Student: The target is a MoxR family ATPase from Chloroflexota, possibly just one domain of it. Its sequence is: MGYPSPEEERRLLTHLRRVHPIETLRPVTDTDTLAAMQPQVWDVHVDETLQDYIVALAGATREHPDLALGASPRASLALFRASQALAALRGRGHVLPEDVQTLAPDVLTHRLLLKPEAALRGRTPQGVMRDILSETPLPIT

The starting design is a 94-residue minibinder: HYNPEAVAAILFAAYLDAKPGEKKRMRENARDALDDLKKNGGSPGAIQSASDILDGLKKDIVSLAEALIDFAKRMQNGEISDDEVRVIHNAFVN

Co-folded model of the target and the binder:
């Protein structure tokens, strides 16, 4: 497991402490400091293979035969951002495949529209999303 | 019904991506959510989470993150009903 740079470690300890954030955090007391904190979550690393996986999941929703409408490209960005947020909340500086899988149903499912004939057959957006997750290869290294 | 960690992450991302005016609306909506929970006899866990989230929205992103982590833990522990989760969730999306 790679260590963050000294600066990255210091920022994590100051802003997103993994063990006991409250005990080691200093209050943010000025506007410039508050503004700087928000980009730090967006600095959470998303490997290129995971970016491809996110795009593949959203793409699969657009190609699925039971769907009249799939997730837009904005949904890919939403999943990317939510994955960064989840990693940060879990105290990590990088996204894992598990983060994406955890979030995909909650981020993507409400953006799906079934074809009428699929709905009559008893299909659900949740079932379609589950199929897509099981059928889309994980980026395992 | 609600995946607790997914809800927390989605709300955190929504806040971080929001413009200043949207963040002000989230604070206003969170206050309204807290008031609604108190008025309607919401569970102690839901009221505490709404209060902590409102405080975090007013302070900084670290305080908000801690409040959202606790919110997810209370959801996992069954301390917050799905209806109460929806009240809190809607503060960030409406």

Where does it sit?

Tutor: On a helical surface of the target, where Val41, Trp42, Ala85, Leu86, Leu89 and Val107 offer nonpolar contacts, alongside charged Arg90 and Asp106. The binder meets it mainly with helix 1, helped by helix 4. Every structure and binding effect here is computed, not measured. Mutations are always in the binder, and each mutant is compared with the incumbent, the best design so far.

Student: What happens with K23I and D60G? Lys23, in helix 2, grazes the target's Gln38, and Asp60, in a loop, has no steady contact.

Tutor: The mutant is a better predicted binder and becomes the incumbent. The pose shifts, but neither new residue keeps in touch with the target, so contacts don't explain the gain.

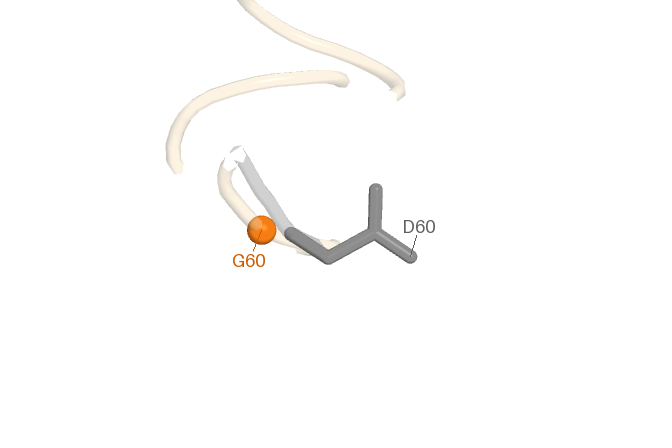
D60G, with the old binder laid onto the new pose and no target residue near enough to draw; close-ups show old side chains gray, new ones orange and target residues blue. In every panel, a dashed line is a polar contact in that particular model; the description keeps to bonds found in a majority of the models.

Student: And A8V with L16F, both in helix 1? Ala8 brushes the target's Leu89, while Leu16 rests on Val41 and Trp42.

Tutor: That pair is predicted to bind far worse. Val8 meets the target's Leu34, and Phe16 spreads over Met37, Gln38, Val41 and Trp42. But the binder shifts: its Phe12 leaves Ala85 and Leu89, and its Ile69 also loses Leu89. The added bulk may pull it away from more valuable packing.

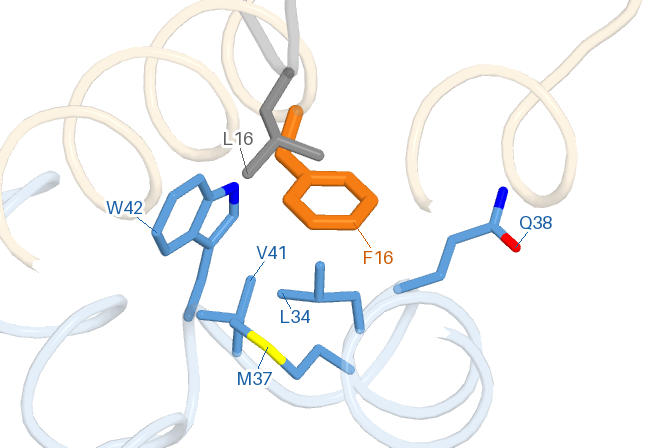
L16F beside target Leu34, Met37, Gln38, Val41 and Trp42.

Student: What about F12V and V62T? Phe12, in helix 1, lies against the target's Ala85 and Leu89, and Val62, in helix 4, against Gln38.

Tutor: They are predicted to diminish binding. In a shifted pose, Val12 still reaches both partners, while Thr62 loses Gln38. Valine probably covers the nonpolar patch less fully than a ring, though either mutation could be responsible.

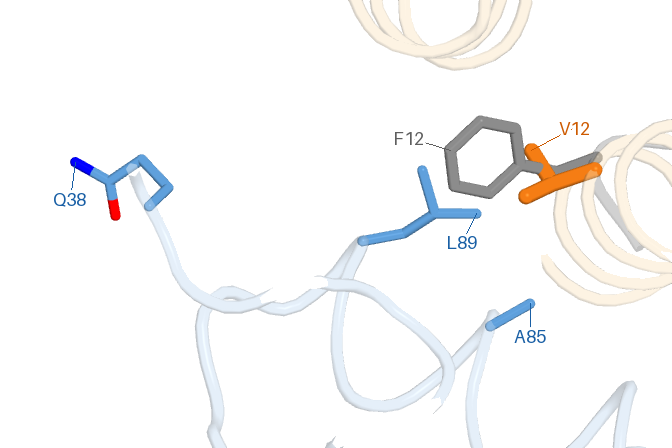
F12V with target Gln38, Ala85 and Leu89.

Student: Take Y2P and H89R. The binder's Tyr2, in a loop, just reaches the target's Asp106, and its His89, in helix 5, has no lasting contact.

Tutor: These are predicted to boost binding, and both carry forward. The pose moves, yet Pro2 only skims Asp106 and Arg89 stays off the target. Proline might stiffen the lead-in to helix 1, but the contacts offer no explanation.

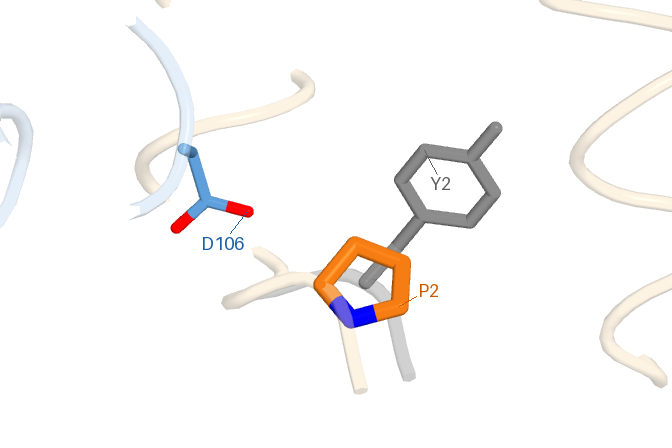
Y2P near target Asp106.

Student: How do A9M and I10S fare? In helix 1, Ala9 sits on the target's Ala85 and Leu86, and Ile10 on Asp106 and Val107.

Tutor: The mutant is a much poorer predicted binder, with no reliable pose. Methionine may crowd a spot sized for a methyl group, while serine gives up isoleucine's nonpolar surface.

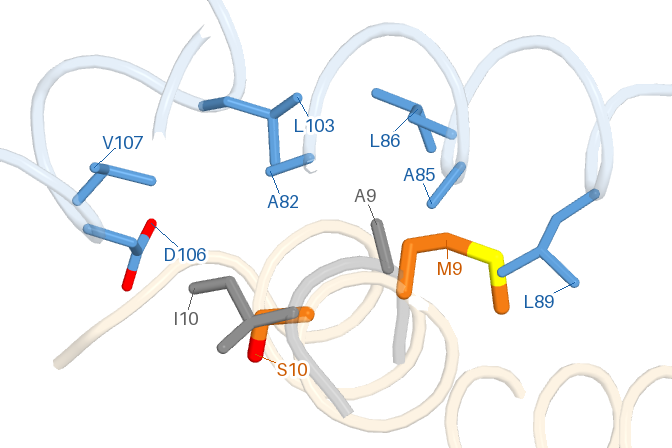
A9M and I10S laid onto the incumbent's pose, by target Ala85, Leu86, Asp106 and Val107.

Student: Then F12H and A65I? Phe12 now covers the target's Val41, Ala85 and Leu89, and Ala65, in helix 4, grazes Leu89.

Tutor: This one is predicted to bind much worse. His12 keeps only Ala85, Ile65 brushes Ala35, and the shifted binder loses the backbone hydrogen bond between its Asn3 and the target's Asp106. A polar imidazole likely suits this greasy patch poorly, and isoleucine may add unwanted bulk.

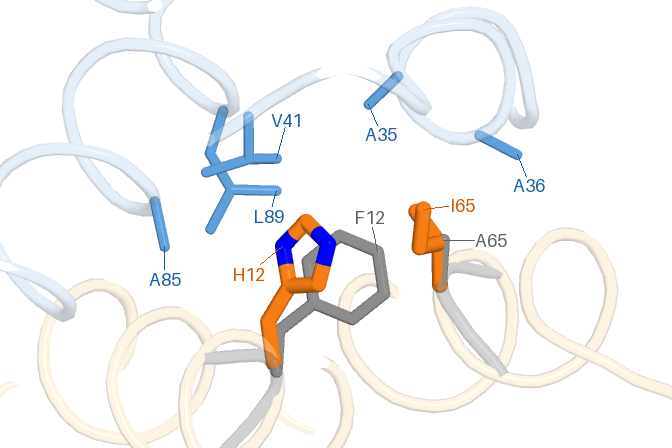
F12H and A65I, with the old binder laid onto the new pose, near target Ala35, Val41, Ala85 and Leu89.

Student: Consider A13L and D17E, in helix 1. Ala13 lightly touches the target's Arg81, Ala82 and Ala85, and Asp17 forms a salt bridge with Arg81.

Tutor: Predicted binding is about the same, so the incumbent stays. The pose shifts and Leu13 nestles against Trp42, Arg81 and Ala82, while Glu17 only grazes Arg81. New packing may offset the lost salt bridge.

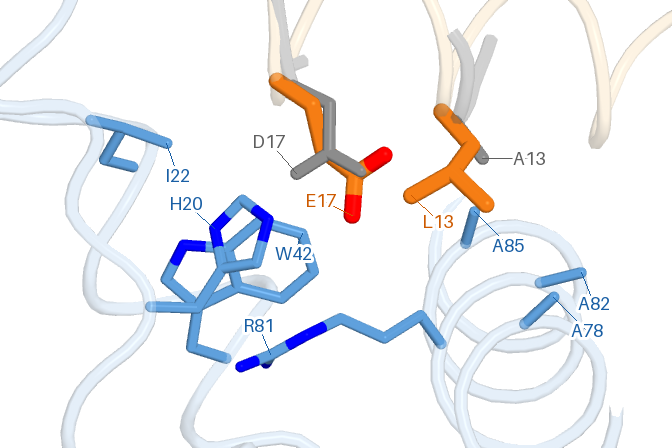
A13L and D17E around target Trp42, Arg81, Ala82 and Ala85.

Student: What of A8M and L16S? Ala8 is at the edge of the target's Leu89, and Leu16 leans on Val41.

Tutor: The mutant is predicted to bind about as well, and isn't kept. Met8 packs against Leu89, and Ser16 touches Trp42 and hydrogen-bonds to Gln38. As the pose moves, the binder's Asn3 and Ala6 lose Asp106 and its Phe12 loses Ala85. Gains and losses seem to balance.

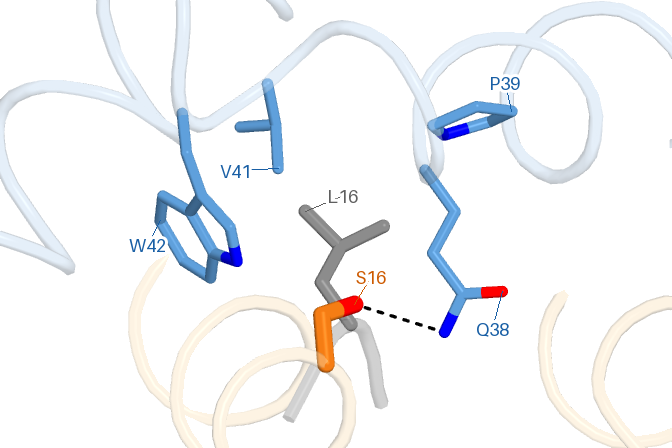
L16S with target Gln38, Pro39, Val41 and Trp42.

Student: And A8Y with I10K? Ala8 has that faint contact with the target's Leu89, and Ile10 lies across Asp106 and Val107.

Tutor: They are predicted to diminish binding sharply, and no convincing pose emerges. Lysine might seem a match for Asp106, but this position probably needs nonpolar packing more than charge. The large tyrosine could also interfere.

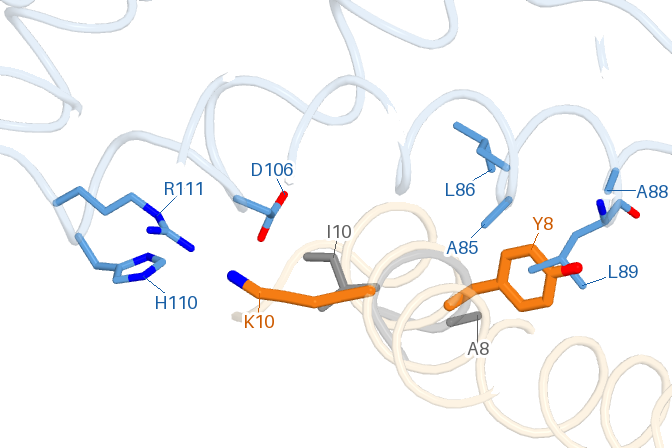
I10K and A8Y laid onto the incumbent's pose, near target Leu89, Asp106, His110 and Arg111.

Student: Suppose it's I10M and A13T. Ile10 contacts the target's Asp106 and Val107, and Ala13 skims Arg81, Ala82 and Ala85.

Tutor: That gives a poorer predicted binder. In an altered pose, Met10 retains both partners and Thr13 presses on Arg81. Flexible methionine may fit less snugly than isoleucine, and threonine is less comfortable in a helix than alanine.

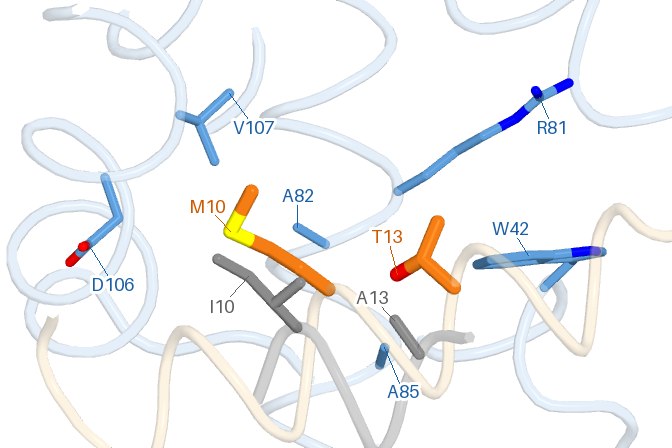
I10M and A13T with target Arg81, Ala82, Ala85, Asp106 and Val107.

Student: How about N3D and F12L? Asn3, in the opening loop, hydrogen-bonds through the backbone to the target's Asp106, and Phe12 spans Val41, Ala85 and Leu89.

Tutor: The mutant is predicted to bind worse. The pose shifts, Asp3 touches Thr102 instead of making that bond, and Leu12 misses Val41. Aspartate may be repelled by Asp106, and leucine seems too small to span the patch.

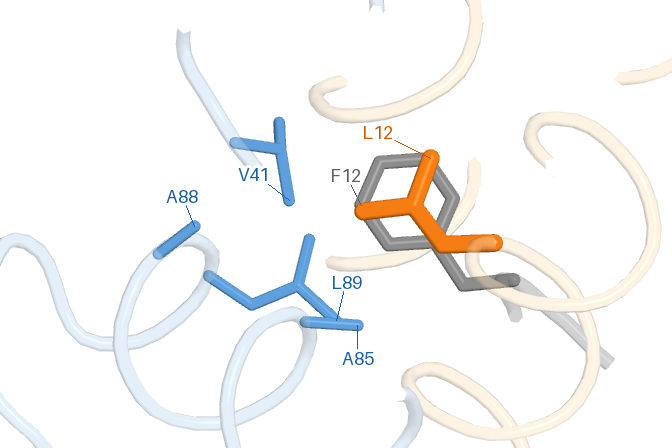
F12L against target Val41, Ala85, Ala88 and Leu89.

Student: What do D17E and R89F do? Asp17 pairs with the target's Arg81, and the binder's Arg89 has no steady partner.

Tutor: Together they are predicted to diminish binding. Glu17 rests on Trp42, without the salt bridge, and Phe89 remains off the target. Both glutamate mutants lose that bridge, suggesting aspartate's shorter reach suits Arg81, although Phe89 may share the blame.

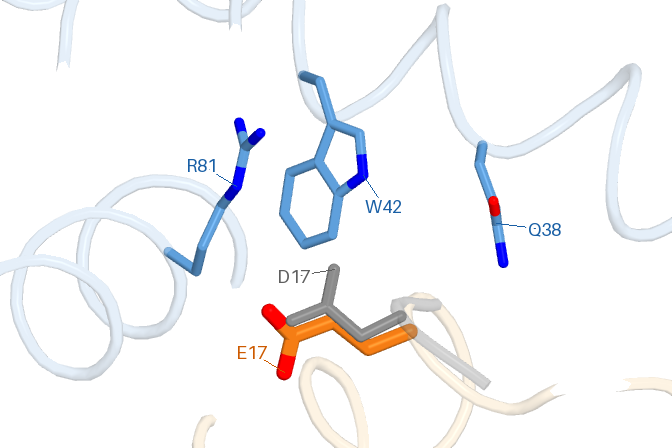
D17E near target Gln38, Trp42 and Arg81.

Student: Now A9T and A13S. Ala9 is tucked against the target's Ala85 and Leu86, and Ala13 brushes Arg81, Ala82 and Ala85.

Tutor: The result is a far poorer predicted binder. The pose moves and Thr9 adds Ala82 and Leu103 to its neighbours, while Ser13 keeps the same light contacts. More contact need not mean better fit: threonine likely brings bulk and a hydroxyl into a tight nonpolar spot, and both mutations may weaken the helix.

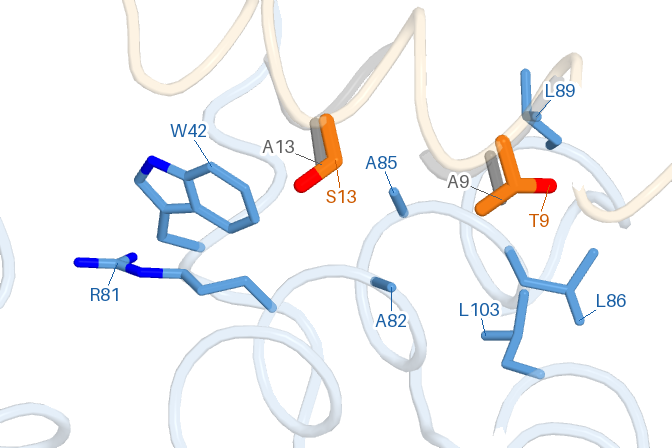
A9T and A13S by target Arg81, Ala82, Ala85, Leu86 and Leu103.

Student: And E5Q with A6L, early in helix 1? Glu5 makes a salt bridge with the target's Arg90, and Ala6 sits against Asp106.

Tutor: This mutant is predicted to bind far worse and finds no dependable pose. Glutamine removes the charge that pairs with Arg90, and leucine may be too big where the helix passes Asp106. Their shares can't be separated.

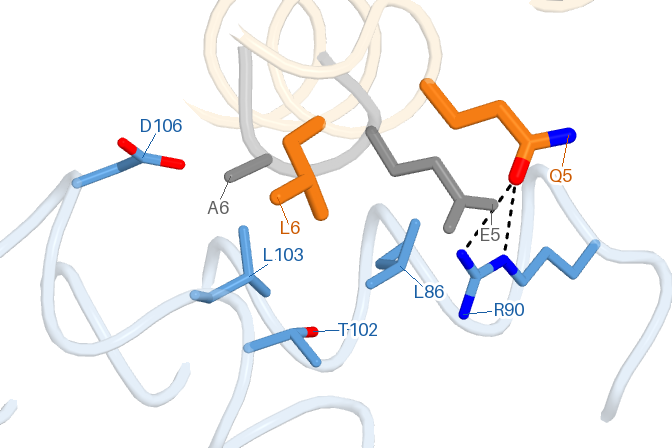
A6L and E5Q with target Leu86, Arg90, Thr102, Leu103 and Asp106.

Student: What follows from A9L and A13G? Ala9 touches the target's Ala85 and Leu86, with Ala13 just reaching Arg81, Ala82 and Ala85.

Tutor: They are predicted to diminish binding greatly, leaving the pose uncertain. Leucine is nonpolar, so any problem at position 9 is probably size, and glycine may loosen the helix.

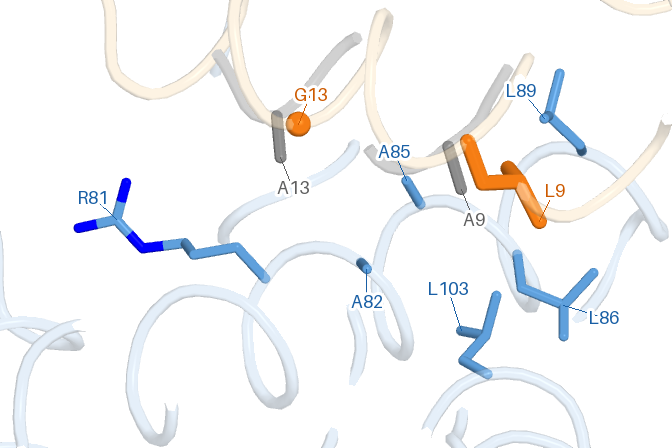
A9L and A13G beside target Arg81, Ala82, Ala85 and Leu86.

Student: What if A13L comes with A65F? Ala13 grazes the target's Arg81, Ala82 and Ala85, and Ala65 grazes Leu89.

Tutor: That is a much poorer predicted binder. Leu13 meets Arg81 and Ala82, and Phe65 meets Ala88 and Leu89, but the displaced binder loses Asn3's hydrogen bond and Phe12's contact with Ala85. Since A13L was tolerated alongside D17E, suspicion falls on Phe65, which may wedge the surfaces apart.

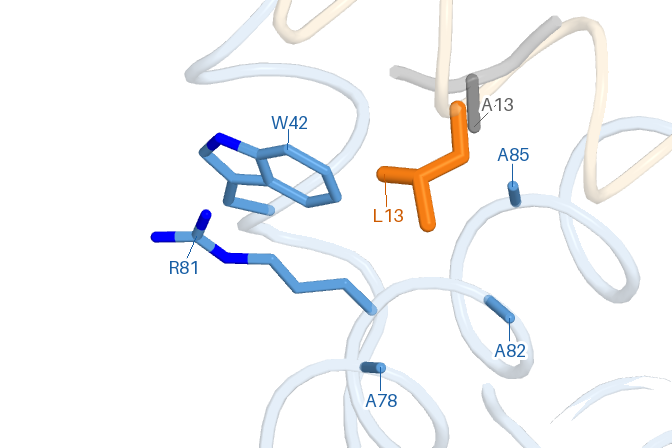
A13L with target Trp42, Ala78, Arg81, Ala82 and Ala85.

Student: And I23K with V62K? Neither Ile23, in helix 2, nor Val62, in helix 4, has a steady target contact now.

Tutor: The mutant is predicted to bind better and takes over as incumbent, restoring the original Lys23. Neither lysine holds onto the target, so contacts don't account for it. Lysine may simply suit exposed helical positions better.

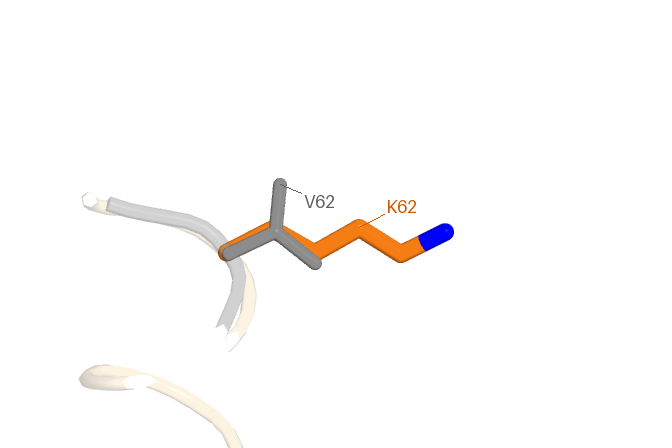
V62K, with no target residue close enough to draw.

Student: How about A6S and A9R? Ala6 lies on the target's Asp106, and Ala9 on Ala85 and Leu86.

Tutor: The pair is predicted to bind much worse, with no trustworthy pose. A long, charged arginine is probably hard to fit against those nonpolar residues, though serine may contribute too.

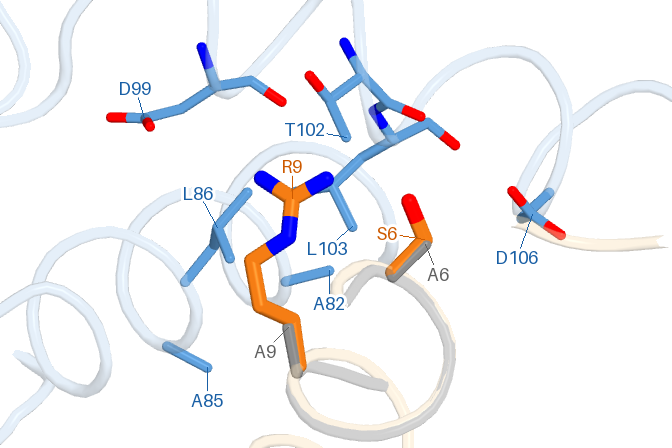
A9R and A6S laid onto the incumbent's pose, by target Ala85, Leu86 and Asp106.

Student: And E5D with F12Y? Glu5 pairs with the target's Arg90, and Phe12 lies over Val41, Ala85 and Leu89.

Tutor: Predicted binding is essentially unchanged, and the incumbent stands. Asp5 keeps the salt bridge and Tyr12 keeps all three contacts, suggesting that the charge and the six-membered ring are what count.

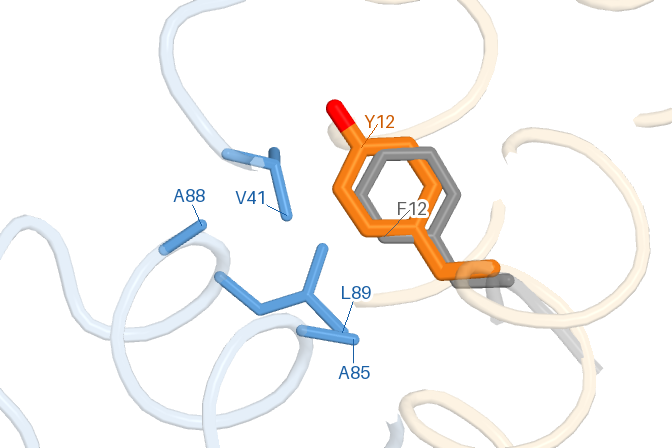
F12Y against target Val41, Ala85, Ala88 and Leu89.

Student: Which design is best overall?

Tutor: The one carrying Y2P, D60G, V62K and H89R: HPNPEAVAAILFAAYLDAKPGEKKRMRENARDALDDLKKNGGSPGAIQSASDILDGLKKGIKSLAEALIDFAKRMQNGEISDDEVRVIRNAFVN

It is a far better predicted binder than the start, with a confidently modelled interface, although none of its four new residues makes a firm target contact.

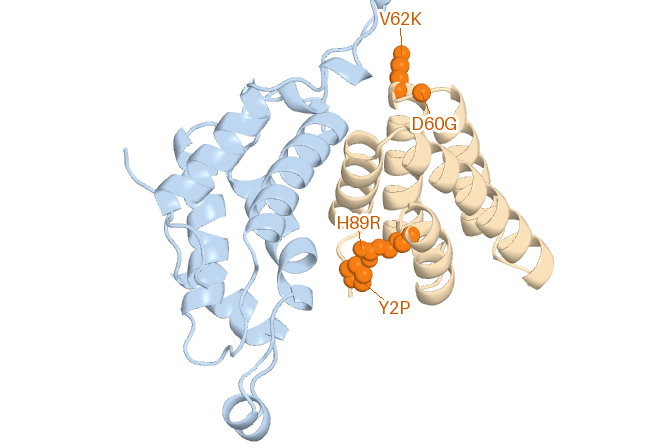
The whole final complex, target pale blue and binder pale orange, with side chains that differ from the start as orange spheres.

Student: So what does this target want from a binder?

Tutor: Mutations came in pairs, so each preference is an inference. The predictions favor a closely seated helix 1: an acid at binder position 5 for the target's Arg90, alanine at 6 against Asp106, alanine at 9 against Ala85 and Leu86, isoleucine at 10 over Asp106 and Val107, and phenylalanine or tyrosine at 12 across Val41, Ala85 and Leu89. Around that core, the binder's Asn3 hydrogen-bonds to Asp106, Ala13 meets Arg81, Leu16 covers Val41 and Trp42, and Ile69 supports the packing on Leu89. Positions 13 and 16 allow some variation with the right accompanying mutation.

The predictions argue against bulk at binder positions 6, 9 and 65, polar or charged residues at 9 and 10, smaller side chains at 12, and removing the charge at 5. Extra contacts aren't worth disturbing that core.